A tyrosine, lying on a strand among leucines, an isoleucine and an arginine, marked the site on this target, a DUF7587 domain-containing protein from Suillus.

Target sequence: MDELQDLPQYFYRVFDEESRSQFHETRGFVASIPNAFYNPAHRNALLELERHMDRNSSNPTPFVSMTASREKALEYALQRVDKQRRTVTIAKIDSSRLTKAKVDIHRMCVLVKQTGAEIKREAMNEHEYLCVRCIPANAVIQRLTLDDEQQ

Starting minibinder, 69 residues: MSESDDDRRRRKRRRIARKLDAARRYAPQMLPNPEEVEEFMGRVARYAIRKLLSDDDDDDDDDDDDFFQ

Predicted complex (target, then binder):
């Protein structure tokens, strides 16, 4: 069945200087395993998803996270400010440019159900999405950096 | 010499103040509807008050939403 998803118009990626995937002007955001093939029907899909969700882990994964919710993006950014991160940035991502580039996009709550991953937290948030391998630079149409002071 | 409890509480207040200031500055830029901004600011303010009043030892494990790297 050819699924023409009704994707949100925009996605947001919140990151800071501690994030594993940084923004590069030519490469965009690149996952820790940037040349991975990801098949949600394969046994490895479960392991990769659980690894990505494990906040105690520095293990590389093929995913770059983003949210469709402006409110969640702001909430995540403020949580990072609260943790005294200095370069907290919200990147605005154009969904149509992801589709045009044929980026492999998965909705977290759907992916969790497909793989049977055990999710211990609110990662079942319906606004969360994963891009496999990368978010291309031309899909990032705006970046807002939260300054912690004027100077 | 170790840091006093008053110094730790003062740093916590400064962190919360920074979060409130950032929310006030950037919520209108992210949330175009003024009613959404007001609701969001209300939630942030209530959270901040609760943290300041409780003064318990939960600084290092607030929320577990930070693994979206």
């Amino acid at each position: 069945m050819d699924e023409l998803q009704d994707l949100p118009q925009y996605f947001y990626r919140v990151f800071d200087e501690e994030s594993r995937s940084q923004f590069h002007e030519t490469r965009g955001f690149v996952a820790s395993i940037p040349n991975a093939f990801y098949n949600p029907a394969h046994r490895n899909a479960l392991l990769e998803l659980e690894r990505h969700m494990d906040r105690n882990s520095s293990n590389p994964t093929p995913f770059v996270s983003m949210t469709a919710s402006r409110e969640k993006a702001l909430e995540y950014a403020l949580q990072r400010v609260d943790k005294q991160r200095r370069t907290v940035t919200i990147a605005k991502i154009d969904s149509s440019r992801l589709t045009k580039a044929k980026v492999d996009i998965h909705r977290m709550c759907v992916l969790v159900k497909q793989t049977g991953a055990e999710i211990k937290r609110e990662a079942m948030n319906e606004h969360e999405y994963l891009c496999v391998r990368c978010i291309p630079a031309n899909a990032v149409i705006q970046r807002l950096t939260l300054d912690d002071e004027q100077q | 010499m170790s840091e006093s409890d008053d110094d730790r509480r003062r740093r916590k207040r400064r962190r919360i103040a920074r979060k409130l200031d950032a929310a006030r500055r950037y919520a209108p830029q992210m949330l175009p509807n003024p009613e959404e901004v007001e609701e969001f600011m209300g939630r942030v303010a209530r959270y901040a008050i609760r943290k300041l009043l409780s003064d318990d030892d939960d600084d290092d494990d607030d929320d577990d939403d930070d693994f979206f790297q």

The binder's first helix laid Met30 against that tyrosine, Tyr12, and Lys19 and Ala23 against target Leu78. Its second helix brought Phe40 to target Leu74 and Leu78, and an aspartate-rich tail ended in Phe67, Phe68 and Gln69. All structures and binding outcomes described here were predicted by computer, and none was measured.

The first variant, R25K with D61E, left predicted binding about the same. In the first helix, Arg25 had grazed target Asp147 and Asp148, and lysine kept a positive charge beside Asp147. Tail residue 61 lost only a faint contact with target Arg55. New tail interactions with target Arg55 and Arg13 brought no net benefit, and the start remained the running best.

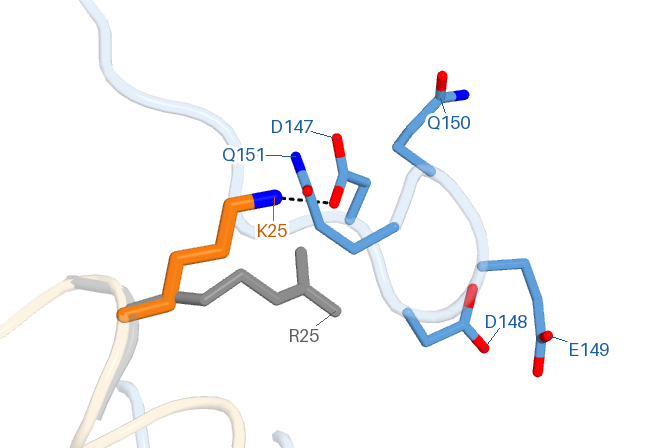
R25K near target Asp147 and Asp148, with the old side chain gray, the new one orange and target residues blue. Only one of the repeated predictions is pictured each time, with dashes for its possible hydrogen bonds; a bond that most other predictions lack is treated as absent in the text.

Combining R15D with D62E was predicted to impair binding. Aspartate at first-helix position 15 still lay against target Gln84 and even hydrogen-bonded to it, while Glu62 in the tail only brushed target Gln79. Reversing a charge near target Asp82 may have been the cost, but neither edit was tested alone.

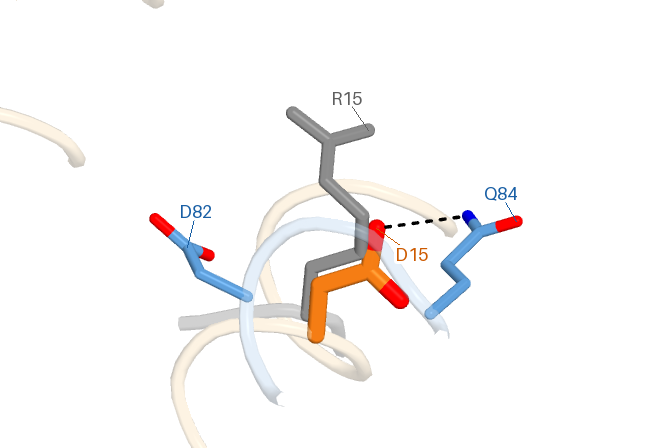
R15D beside target Asp82 and Gln84.

L31K with Q69N was predicted to impair binding severely. Leu31, in the loop between the helices, had rested on target Arg70 and Leu74, and the terminal Gln69 on target Arg20. The variant could not be placed reliably, so its contacts were unknown. Lysine plausibly made a poor neighbour for both a leucine and another cation.

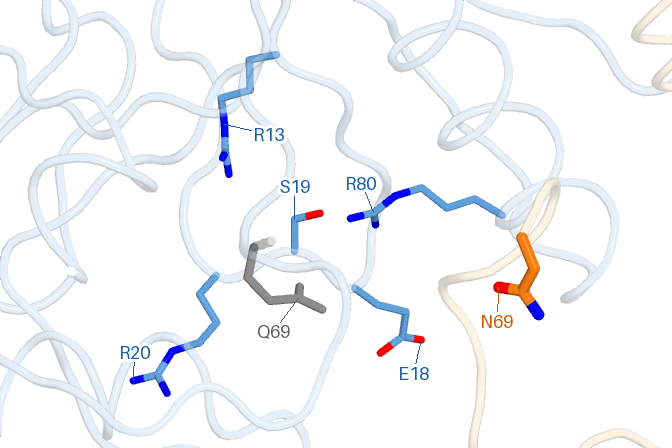
Q69N overlaid on the earlier pose, near target Arg13, Arg20 and Arg80.

On its own, L31E also greatly impaired predicted binding and left no trustworthy pose. An acid might have paired with target Arg70, but it also brought charge toward target Leu74 and Glu71. With both charges faring badly, position 31 appeared to need a nonpolar side chain.

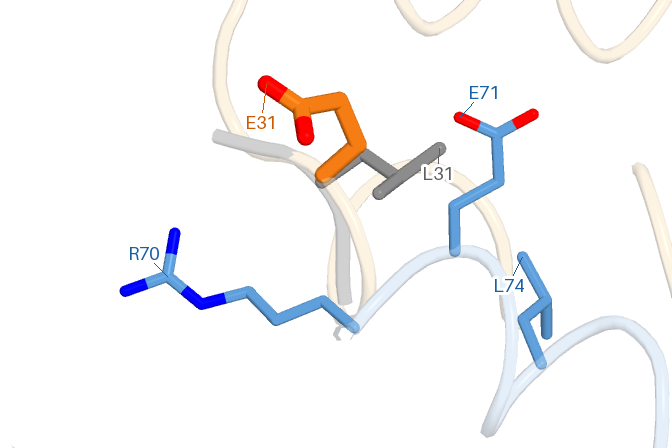
L31E overlaid on the earlier pose, with target Arg70, Glu71 and Leu74.

The tail edits D65V and F68S made little difference to predicted binding. Ser68 gave up the ring's contacts with target Ser65, Tyr76 and Glu128 and hydrogen-bonded to the backbone of target Val14. Val65 settled against target Arg55 and Glu122, and binder Gln69 gained backbone hydrogen bonds. The tail seemed to exchange one arrangement for an equivalent one.

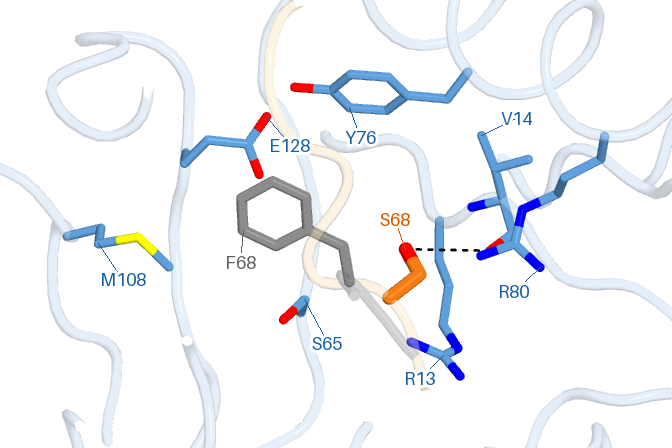
F68S among target Val14, Ser65, Tyr76, Arg80 and Glu128.

A variant carrying R15L and D64E was predicted to impair binding. Leu15 stayed against target Gln84, and Glu64 in the tail gained a hydrogen bond to target Gln79, so the contacts did not explain the decline. Both variants lacking Arg15 had suffered, suggesting, without proving, that its charge was useful.

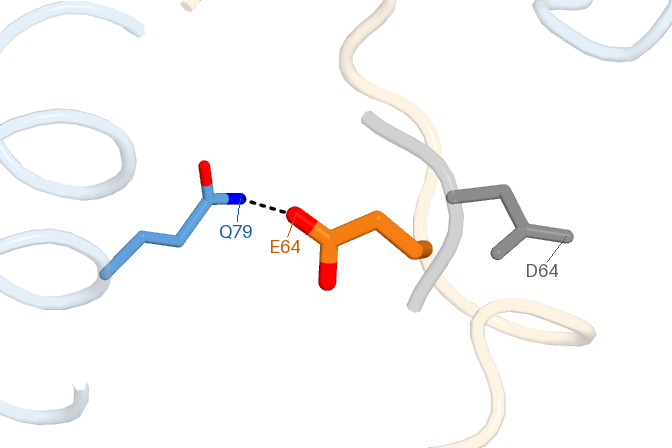
D64E beside target Gln79, with the old binder superimposed on the new pose.

With F67Y, predicted binding held steady. Phe67 had leaned on target Met53; tyrosine also reached target Arg121, Met124 and Glu128, and its backbone hydrogen-bonded to target Ser65. Wider contact in this part of the tail brought no evident reward.

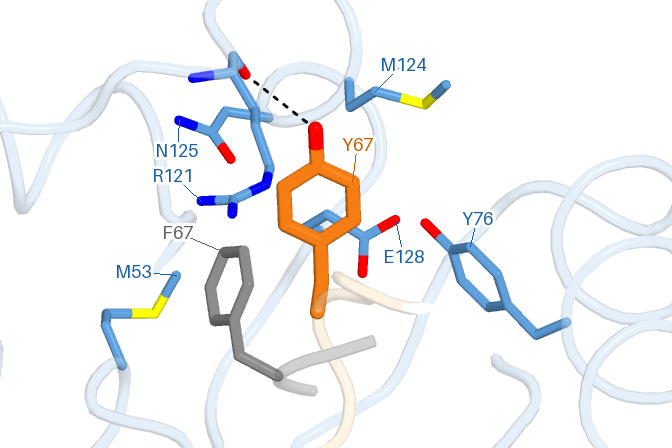
F67Y near target Met53, Arg121, Met124 and Glu128, with the old binder superimposed on the new pose.

Together, A23Y and A27Y were predicted to impair binding sharply. These first-helix alanines had faced the target, Ala23 touching its Leu78 and Ala27 just reaching its Leu74. No dependable pose emerged, probably because one or both rings were too bulky for the space between the helices.

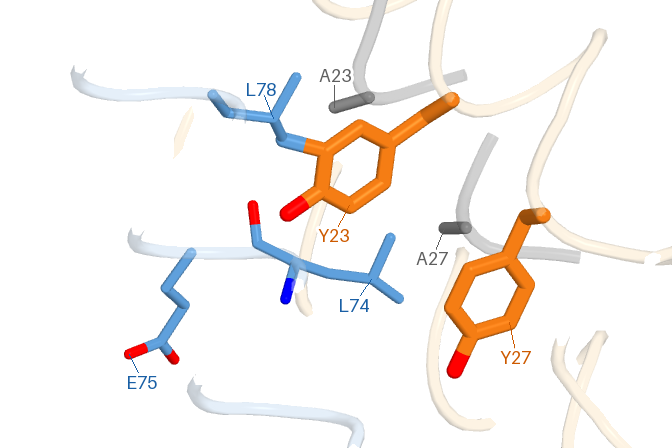
A23Y and A27Y opposite target Leu74, Glu75 and Leu78.

The single edit M30T heavily impaired predicted binding. At the end of the first helix, methionine had nestled among target Tyr12, Arg70, Leu74, Ile90 and Leu144; with threonine, the binder's placement became uncertain. A short, branched, polar side chain presumably could not fill this largely hydrophobic pocket.

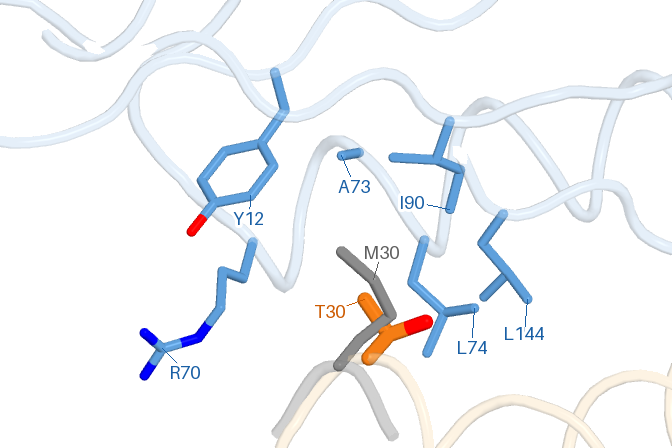
M30T amid target Tyr12, Arg70, Leu74, Ile90 and Leu144.

D61G had no appreciable effect on predicted binding. Like glutamate before it, glycine lost the tail's glancing contact with target Arg55, which therefore seemed dispensable.

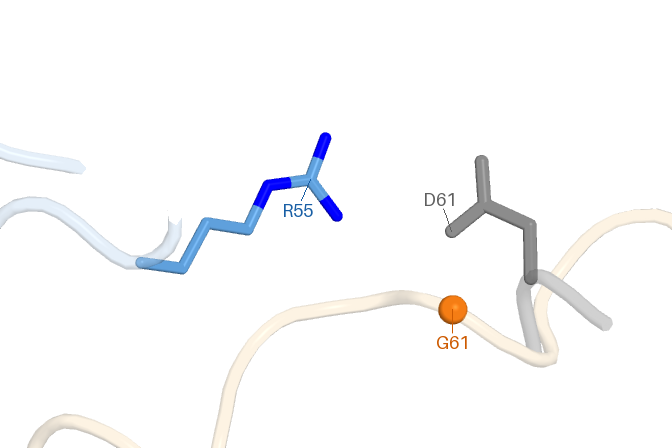
D61G near target Arg55.

Pairing R25E with R43P was predicted to impair binding greatly. Glu25 put a negative charge close to target Asp148, and Pro43 removed the second helix's salt bridge to target Glu71. Binder Pro32 also left target Arg70. Repulsion, the lost ion pair and proline's tendency to break helices could each have contributed.

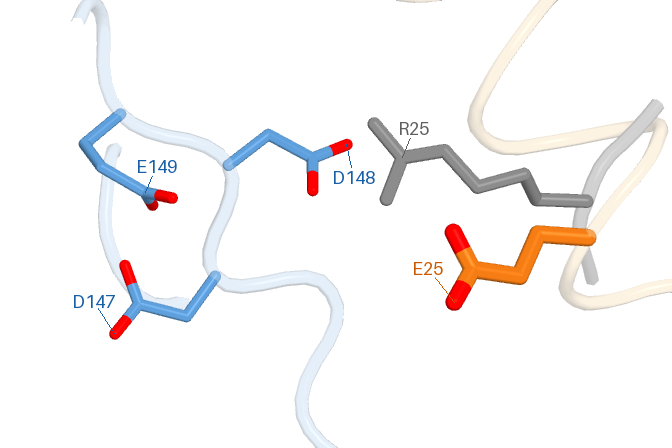
R25E beside target Asp147, Asp148 and Glu149.

Predicted binding was essentially unchanged by F67S. Serine lost the contact with target Met53 and only skimmed target Arg55 and Tyr76, while binder Phe68 found target His52. A ring at position 67 appeared unnecessary, and the start was still the running best.

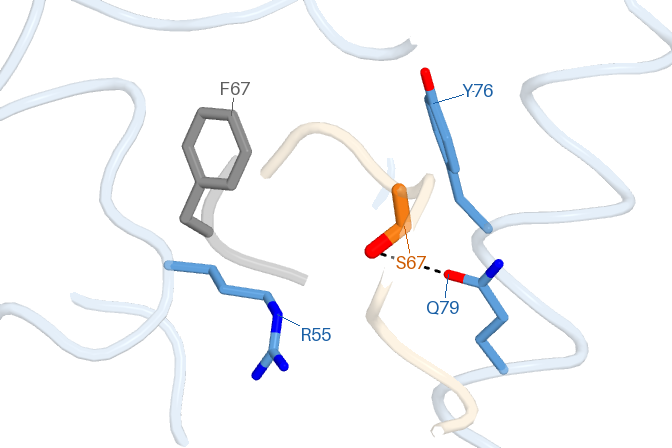
F67S near target Arg55, Tyr76 and Gln79, with the old binder superimposed on the new pose.

A22V was predicted to improve binding. From the first helix, alanine had scarcely reached target Leu78 and Val81, whereas valine pressed against both and against target Leu146. Its added methyl groups probably filled a hydrophobic gap. Binder Arg18 gained a hydrogen bond to the backbone of target Val81, although Pro32 drew away from target Arg70. This variant became the running best.

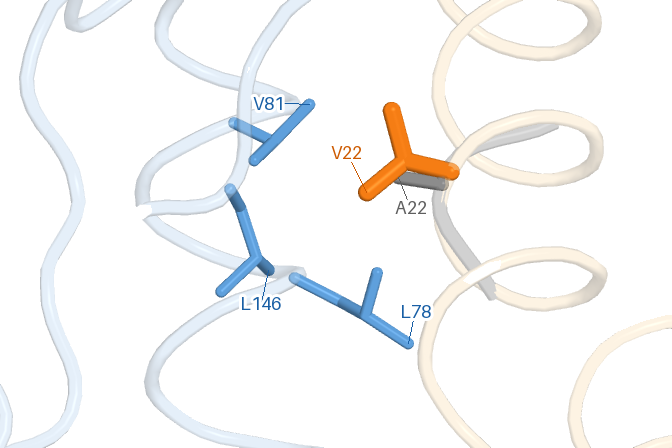
A22V with target Leu78, Val81 and Leu146.

On that background, Y26L was predicted to impair binding. The first-helix tyrosine had lain on target Leu144 and Leu146 and hydrogen-bonded to the backbone of target Asp147. Leucine kept the nonpolar contacts and added target Leu74 and Ile90, but that hydrogen bond disappeared, as did others made by binder Arg18, Arg25 and Phe67. Extra hydrophobic contact apparently could not replace the ring and its polar anchoring, and Tyr26 was retained.

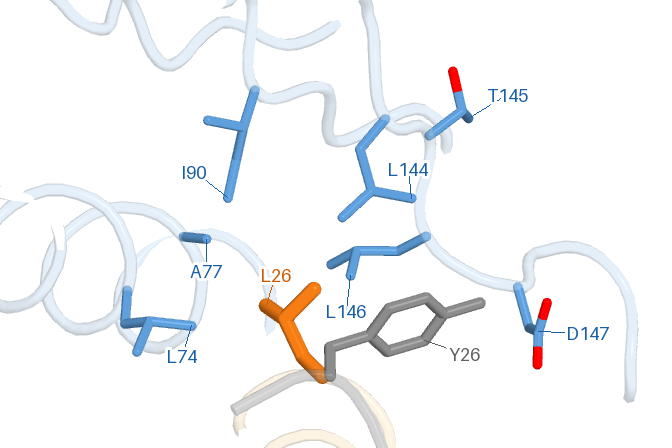
Y26L among target Leu74, Ile90, Leu144, Leu146 and Asp147.

K19L with D62M improved predicted binding. In the first helix, Leu19 kept lysine's contacts with target Leu78 and Asp82 and added Val81. Tail residue Asp62 had formed a salt bridge with target Lys83 in the running best, whereas Met62 merely brushed target Arg55. Binder Tyr47 gained a hydrogen bond to target Asp82, and Arg18 lost its bond to target Val81. A larger hydrophobic cluster beside Val22 seemed the likelier cause, though the edits were never separated. Both were carried into the new running best.

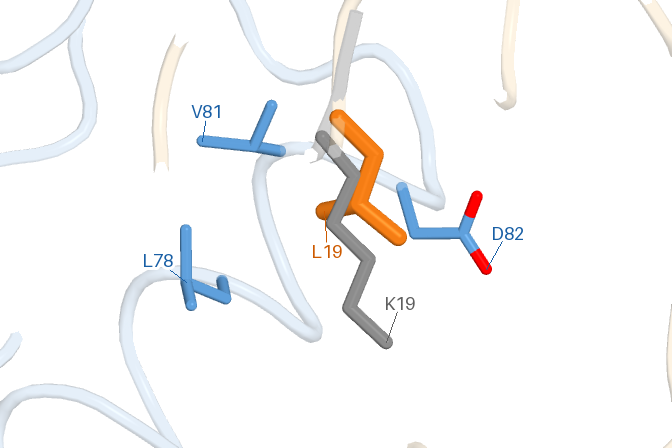
K19L against target Leu78, Val81 and Asp82.

Adding F67N neither improved nor impaired predicted binding noticeably. Phe67 had by then come to rest on target His52, Met53 and Arg121. Asparagine only grazed target His52, Met53 and Ser65, again suggesting that the ring contributed little.

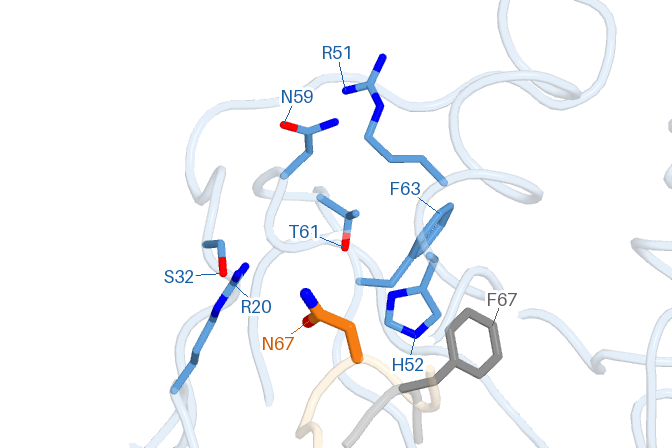
F67N near target Arg20, Arg51, His52 and Phe63.

F67H likewise left predicted binding about level. Histidine kept none of the phenylalanine's contacts and found no stable partner, consistent with a loosely held tail. Neither replacement was kept.

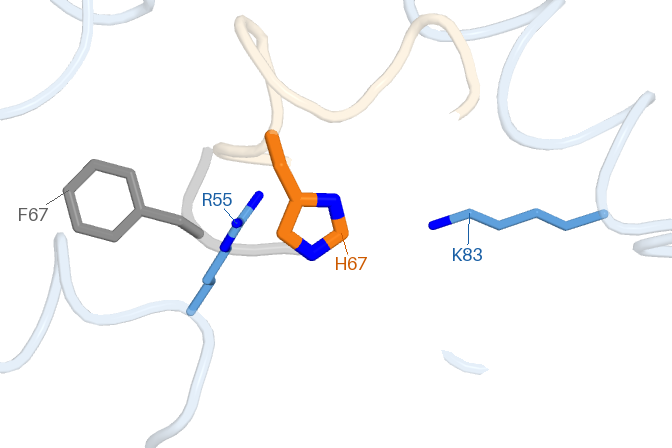
F67H near target Arg55 and Lys83, with the old binder superimposed on the new pose.

The best design overall carried K19L, A22V and D62M: MSESDDDRRRRKRRRIARLLDVARRYAPQMLPNPEEVEEFMGRVARYAIRKLLSDDDDDDDMDDDDFFQ

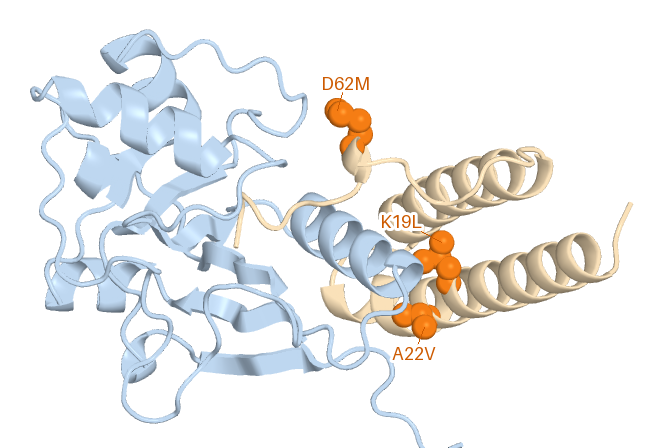
The final complex, with the target pale blue, the binder pale orange and the side chains changed by K19L, A22V and D62M as orange spheres.

The predictions favored a binder whose helices covered the target's hydrophobic surface, from Tyr12 and Ile90 across Leu74, Leu78 and Val81 to Leu144 and Leu146. That called for a long, flexible nonpolar side chain at binder position 30, leucine at 31, valine at 22 and probably leucine at 19, alongside the untested Phe40. Position 26 did better with tyrosine, which offered both a ring and a hydrogen bond to the target backbone.

Around this core, the predictions appeared to favor positive charges facing the target's acids: Arg15 by Asp82, arginine or lysine at 25 by Asp147, and Arg43 by Glu71 and Glu75, although that evidence came from paired edits. The tail tolerated varied side chains, especially at 61 and 67. The changes to avoid were charge at 31, a short polar residue at 30, bulky rings at 23 and 27 together, and an acid at 25 combined with proline in the second helix.